Biochemist: The target is UPF0254 protein Maeo_0668 from Methanococcus aeolicus: MITVATAECFTLGKIGTTIHKIASGYEECKNHRYYNIINGNVKIISSSFIPSIEGAEKLLNLGAPLPKCDYEYSYSKAYTEKNDLKVAHILAKGLKNSLNCNIAIATTAGVGRGGICIISDKNEYLFTTDIEGDLISKKNIIQRQKNGIDKTINKFVEILKKEYFL

The starting design is a 76-residue minibinder: NKEEALAAGEFMLEDLEPGETGVVIVDHEDGSFIEFVSERDDDDTEEDIAERRDIALDVVEYLAASSNVTIREEVQ

Folding the sequences together gives this model.
């Protein structure tokens, strides 16, 4: 069993829960295009929606301090795209440190295309969504979220095929 | 190092054709790597490209925090 953990901000925990439903064989997932690859081969050991810096720092064994936030708005904190990429990397490393999973997935997005990081047993992968969004002005939030979920699951499956020979 | 990170930033700006995907790879001595992916859209403005170069430079410098890594670029 390949163990997977997630720490998600802008994707609302949907990557972890989607992978879990497929992996455990939920009836509504049996026609999913990735069912045969994921079902019976993957175990989600933790799926976390962590919408705050404070939560991430308290729950995860982070190997580096998180960047200073770029925006504060009504007690909400957000990053630019370059800092979202760094944060996603730090969070994914924190998952690996905390849980010793085979694959760690982290997502965050403030202003820009966001940041997504996947760390496998061998390699690390850092990328953005395809959608410019703005958490402060509430622009493209749902579109960026949906794109980010799909793009992350597609990359996750690519990693399963190439590195875990599924 | 800064020279390799600058080259990666220029790759993201200058060497990609519209619609191409660029990959910056930070190779470690043990054979593992970190992959950072960028795309050039057909409708990117010069301001969009310059912003992505600045992001790529900053991110690659962050990823290559050790002098014992190598940085290379690929088109996919």
């Amino acid at each position: 069993m390949i163990t997977v953990a997630t720490a998600e901000c802008f994707t609302l925990g949907k990557i972890g829960t989607t992978i879990h439903k497929i992996a455990s064989g939920y009836e509504e997932c049996k026609n999913h295009r990735y069912y045969n690859i994921i079902n019976g081969n993957v175990k989600i050991i933790s799926s976390s929606f962590i919408p705050s810096i404070e939560g991430a720092e308290k729950l995860l064994n982070l190997g580096a301090p998180l960047p200073k936030c770029d925006y504060e708005y009504s007690y909400s904190k957000a990053y630019t795209e370059k800092n979202d990429l760094k944060v996603a990397h730090i969070l994914a490393k924190g998952l690996k440190n905390s849980l010793n999973c085979n694959i760690a997935i982290a997502t965050t997005a403030g202003v820009g295309r966001g940041g997504i990081c996947i760390i496998s047993d061998k390699n690390e992968y850092l990328f953005t969504t395809d959608i410019e969004g703005d958490l402060i002005s509430k622009k493209n939030i749902i579109q960026r979220q949906k794109n980010g979920i799909d793009k992350t699951i597609n990359k996750f499956v690519e990693i399963l095929k190439k590195e875990y020979f599924l | 190092n800064k020279e390799e990170a600058l080259a990666a930033g220029e790759f993201m700006l200058e060497d990609l054709e519209p619609g191409e995907t660029g990959v910056v790879i930070v190779d470690h001595e043990d054979g593992s790597f970190i992959e950072f992916v960028s795309e050039r859209d057909d409708d990117d403005t010069e301001e969009d490209i310059a912003e992505r170069r600045d992001i790529a430079l900053d991110v690659v410098e962050y990823l290559a925090a050790s002098s014992n890594v190598t940085i290379r670029e690929e088109v996919q």

How does it sit?

Structural biologist: Its second strand pairs with the target's E124 and L126 through backbone hydrogen bonds. Its second helix lies against the target helix carrying K82, L85, K86 and H89. Every structure and binding effect we discuss is a computational prediction, not a measurement.

Biochemist: Binder F36 touches target L85 and L126, V37 pairs with L126, D41 has no steady partner, and V59 meets L85. If we introduce F36Y, V37S, D41K and V59I, should we expect improvement?

Structural biologist: Yes, a large improvement is expected, and this becomes the parent sequence. K41 reaches target D130, I59 adds target K86, and binder S38 hydrogen-bonds to target R113. Y36 and S37 keep the old contacts. Fuller packing and better charge matching may help, but no mutation is isolated.

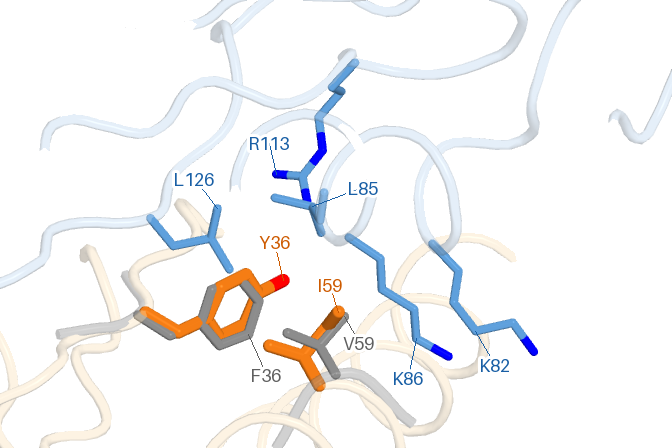
V59I and F36Y near target L85, K86 and L126, with old side chains gray, new ones orange and target residues blue. Throughout, dashed lines are the polar contacts of just the one model drawn; a bond that most other predictions lack is treated as absent in the text.

Biochemist: Binder F33 rests on target N123 and Y125, Y36 on L85 and L126; S38 bonds to R113, and D58 salt-bridges K86. Is the F33H, Y36F, S38E, D58Q variant worth synthesizing for tighter binding?

Structural biologist: No, it is predicted to bind far worse. E38 bridges to target R113, but H33 leaves target Y125, and Q58 trades its salt bridge for a hydrogen bond to target K82. Losing that bridge or Y36's hydroxyl may matter.

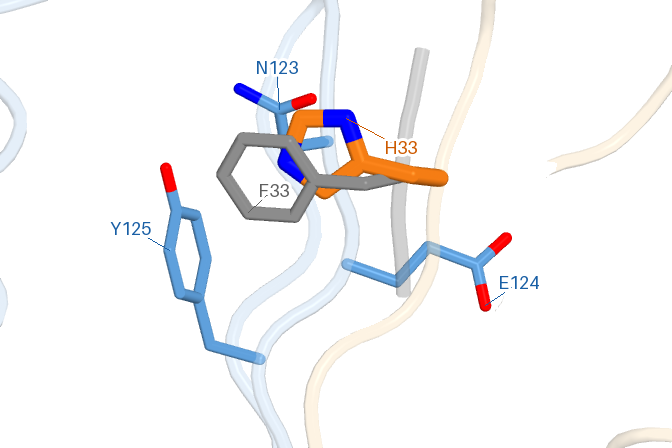
F33H beside target N123, E124 and Y125.

Biochemist: Binder V26 and Q76 make no lasting target contact. Do V26I and Q76R strengthen binding?

Structural biologist: Yes, slightly, in the prediction, so both join the parent sequence. Binder L63 gains contact with target H89, while R76 sits near the similarly charged target K155. These contacts don't clearly explain the gain.

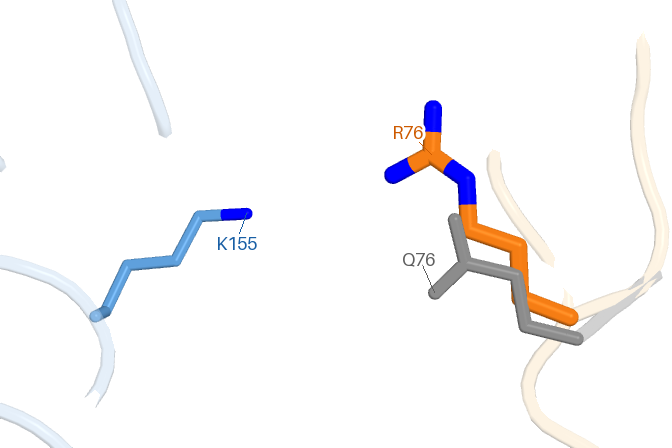
Q76R beside target K155.

Biochemist: Binder G31 grazes target K122, I34 touches E124, R52 salt-bridges E132, and L63 meets H89 and L126. Should G31W, I34D, R52Y and L63Q keep, gain or lose binding?

Structural biologist: A large loss is expected. The variant cannot be placed reliably, so its contacts are unknown. Plausibly, D34 repels target E124, while a salt bridge and nonpolar packing disappear.

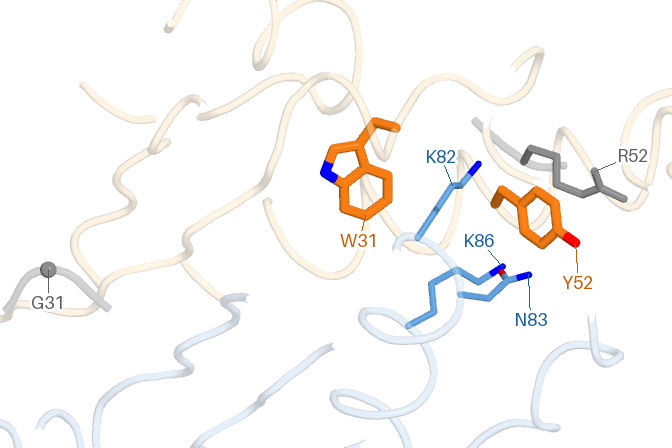
R52Y and G31W near target K82, N83 and K86, with the old binder overlaid on the new pose.

Biochemist: Binder G31 skims target K122, and Y36 covers L85 and L126. Is G31W with Y36M a gain-of-affinity pair?

Structural biologist: No, predicted affinity falls sharply. W31 reaches target K93 and E124, but M36 leaves target L85 and hardly meets L126. That leucine patch probably prefers a broad ring to a flexible chain, though W31 may share the blame.

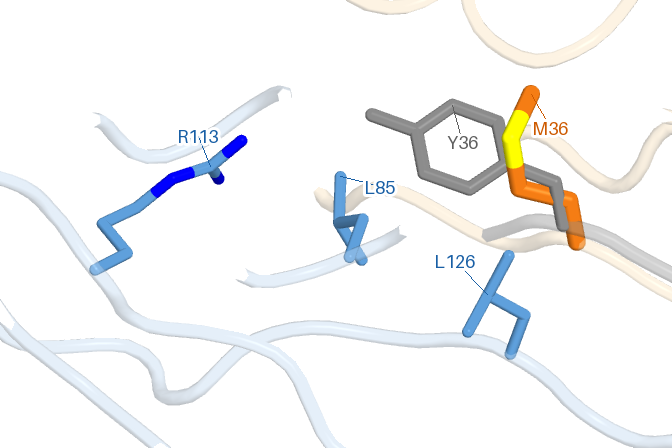
Y36M near target L85, R113 and L126.

Biochemist: Binder E35 salt-bridges target K155, Y36 covers the leucines, R52 bridges to E132, and Y62 hydrogen-bonds to H89. Should we expect improvement from E35W, Y36I, R52W and Y62W?

Structural biologist: No, expect a steep decline. The tryptophans all find packing, but both salt bridges and that hydrogen bond vanish, and I36 only brushes target L126. Added bulk seems a poor replacement for those interactions.

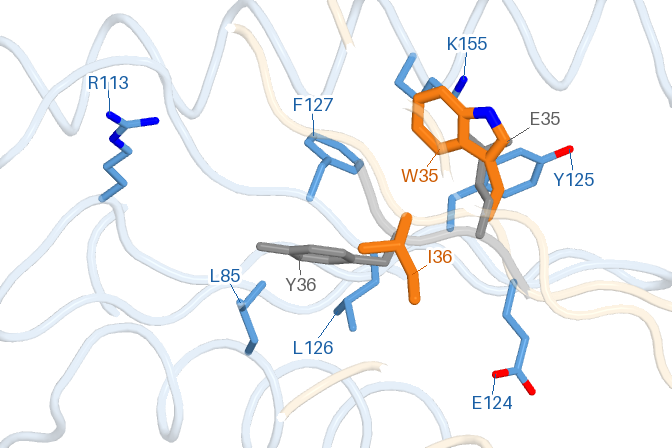
E35W and Y36I near target L85, Y125, L126 and K155.

Biochemist: Binder G31 and K41 lightly touch target K122 and D130, respectively; R52 pairs with E132, and L63 contacts H89 and L126. Is G31E, K41N, R52E, L63G worth making?

Structural biologist: No, predicted binding is much weaker, with no trustworthy placement. E52 may repel target E132, and G63 removes a packing side chain and could loosen the binder's helix.

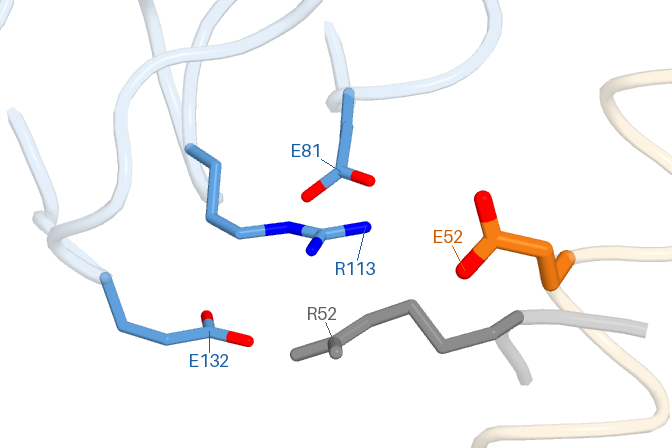
R52E near target E81, R113 and E132.

Biochemist: Binder F33 lies against target N123 and Y125, and I34 against E124. Binder E39 bonds through backbone to target R113, near acidic D130. Do F33S, I34T and E39P strengthen binding?

Structural biologist: Yes, modelled binding strengthens, and all three enter the parent sequence. S33 keeps the backbone bonds, T34 adds a hydrogen bond to target E124, and P39 retains the bond to target R113. The new bond and reduced repulsion from target D130 could each contribute.

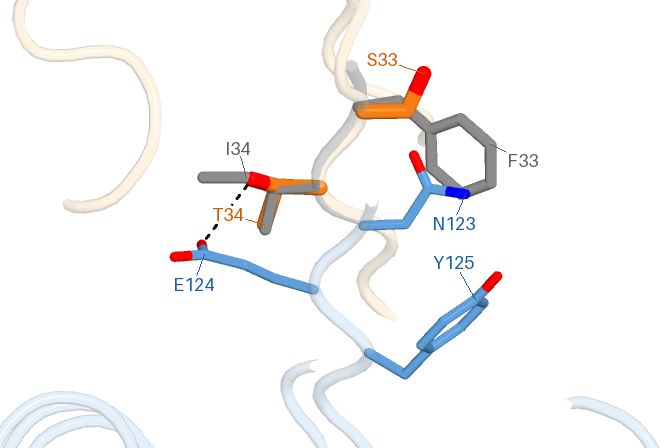
F33S and I34T beside target N123, E124 and Y125.

Biochemist: Binder G31 just reaches target K122, and R76 neighbors K155. Would G31Y with R76Q keep, gain or lose binding?

Structural biologist: It is predicted to lose binding. Y31 adds no real packing, Q76 has no stable partner, and binder K41 loses a hydrogen bond to target D130's backbone. The cause is unclear, since removing a like charge would ordinarily help.

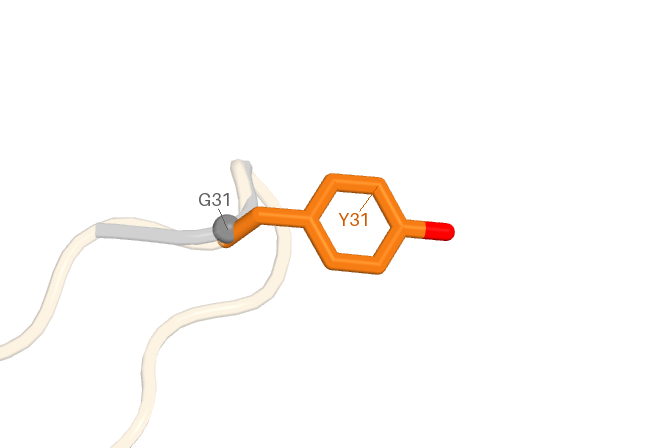
G31Y, with no target residue close enough to draw.

Biochemist: Binder S37 pairs with target L126, K41 bonds to D130, and Y62 contacts K86 and H89. Do S37Q, K41R and Y62L raise affinity?

Structural biologist: No, computed affinity drops greatly. Q37 preserves the strand pairing, but R41 loses target D130 and L62 loses target H89. Leucine probably cannot span the helix surface as a ring does.

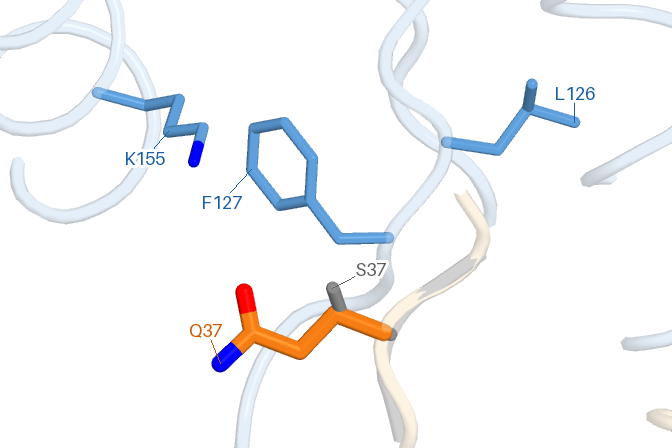
S37Q near target L126, F127 and K155.

Biochemist: Binder E35 and S37 pair with the target strand, P39 bonds to target R113, and R52 bridges to target E132. Should E35W, S37I, P39Q and R52Q improve the binder?

Structural biologist: No, expect a large decline. Pairing survives and I37 touches target Y125, but Q52 lacks the salt bridge, and binder S38 and Q39 make no hydrogen bonds to target R113. Those polar losses likely outweigh the packing.

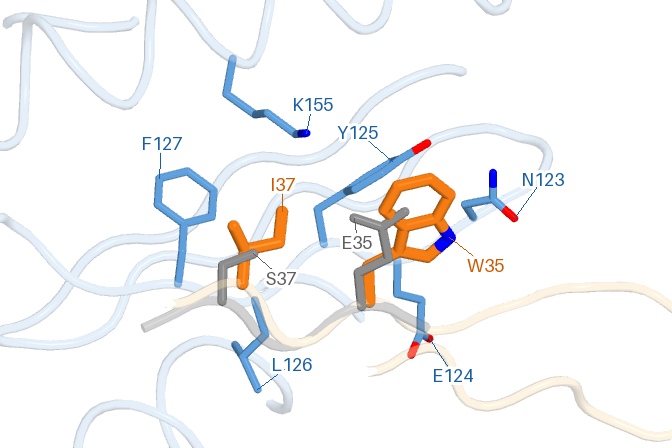
E35W and S37I along target E124, Y125, L126 and F127.

Biochemist: Binder E35 touches target Y125, P39 bonds to R113, I55 meets E81 and K82, and D58 bridges to K86. Is E35Y, P39Q, I55H, D58M worth synthesizing?

Structural biologist: No, it is expected to bind far worse. Y35 adds target N123 and H55 hydrogen-bonds to target E81, but M58 cannot form the bridge. Target R113 also swaps its hydrogen bonds to the binder strand for salt bridges elsewhere. Either loss could be responsible.

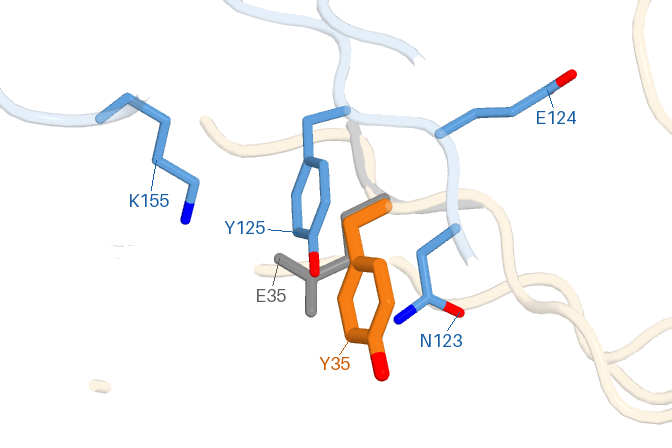
E35Y near target N123, Y125 and K155.

Biochemist: Binder T34 bonds to target E124, and Y62 leans on K86 and H89. Do T34Y and Y62E strengthen binding?

Structural biologist: No, predicted binding gets much weaker. Y34 touches target H89, E124 and L126, but E62 has no steady contact, and binder I55, D58 and I59 all lose interactions. This suggests that the ring at 62 helps seat the helix.

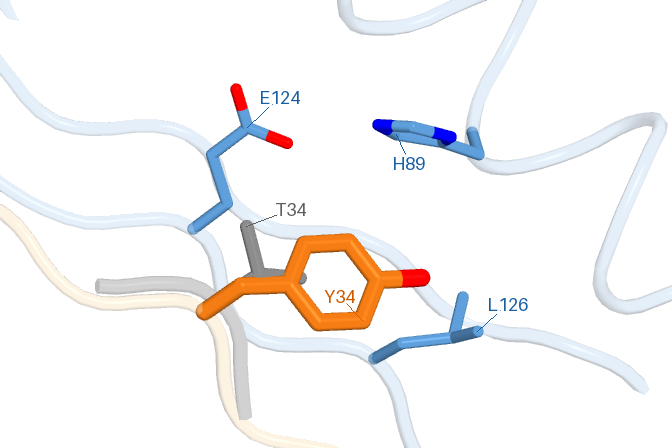
T34Y near target H89, E124 and L126.

Biochemist: Binder L13 has no regular target partner, while T34, P39 and Y62 bond to target E124, R113 and H89, respectively. Should L13G, T34I, P39L and Y62W keep, gain or lose binding?

Structural biologist: They are predicted to keep it about the same, so the parent sequence stays. I34 and W62 lose their hydrogen bonds, but W62 covers target K86, H89 and I90, and L39 keeps its backbone bond while touching target D130. Extra packing may compensate.

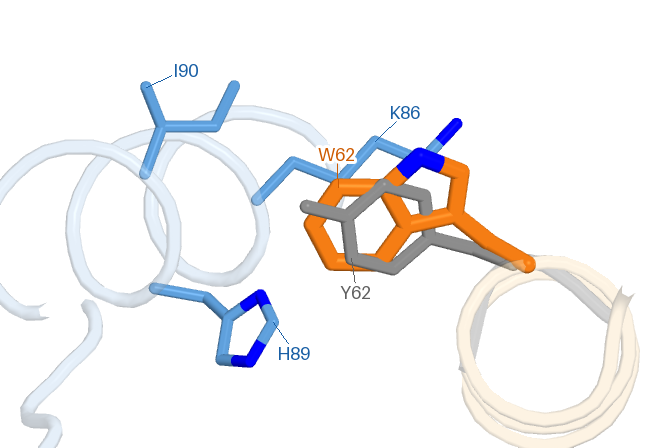
Y62W beside target K86, H89 and I90.

Biochemist: Binder T34, P39 and Y62 have those same bonds, and Y36 covers the target leucines. Is T34I, Y36F, P39T, Y62F a gain-of-affinity combination?

Structural biologist: No, it reduces predicted affinity. Packing persists and T39 keeps its backbone bond, but the side-chain hydrogen bonds to target E124 and H89 go, as does binder K41's bond to target D130. The missing hydroxyls may matter collectively.

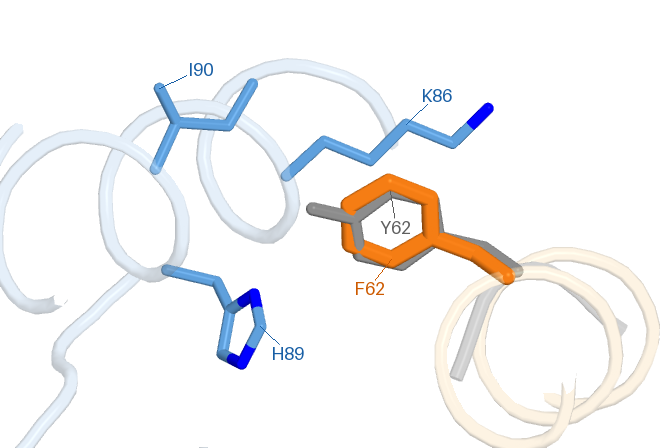
Y62F beside target K86, H89 and I90.

Biochemist: Which design ranks highest overall?

Structural biologist: The one carrying V26I, F33S, I34T, F36Y, V37S, E39P, D41K, V59I and Q76R. It is predicted to bind far better than the start, with a confidently modelled interface: NKEEALAAGEFMLEDLEPGETGVVIIDHEDGSSTEYSSPRKDDDTEEDIAERRDIALDIVEYLAASSNVTIREEVR

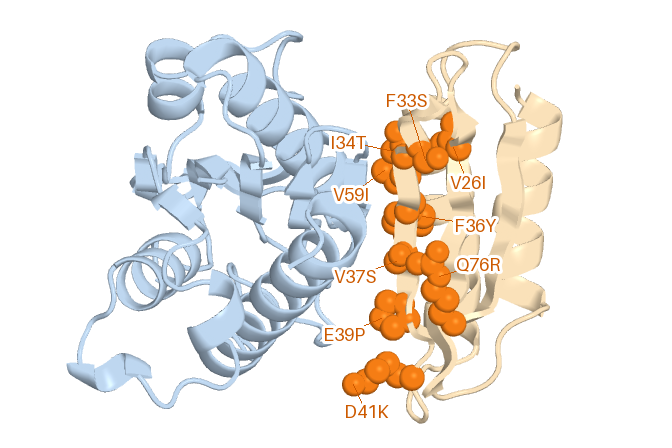
The final complex, with the target pale blue, the binder pale orange and side chains that differ from the start as orange spheres.

Biochemist: What does this target want from a binder?

Structural biologist: The predictions favor a strand paired with target E124 and L126, with tyrosine at binder position 36 over target L85 and L126. Small polar side chains suit binder positions 34 and 38, bonding to target E124 and R113, and an uncharged residue such as proline suits 39 if its backbone bond survives.

On the binder helix, they favor R52 and D58 for salt bridges to target E132 and K86, nonpolar side chains at 55, 59 and 63, and tyrosine, or perhaps tryptophan, at 62 against target H89.

Because the mutations come in groups, these preferences are inferences. Still, the predictions argue against removing the rings at binder positions 36 and 62, making 63 polar or tiny, or trading those salt bridges for bulk.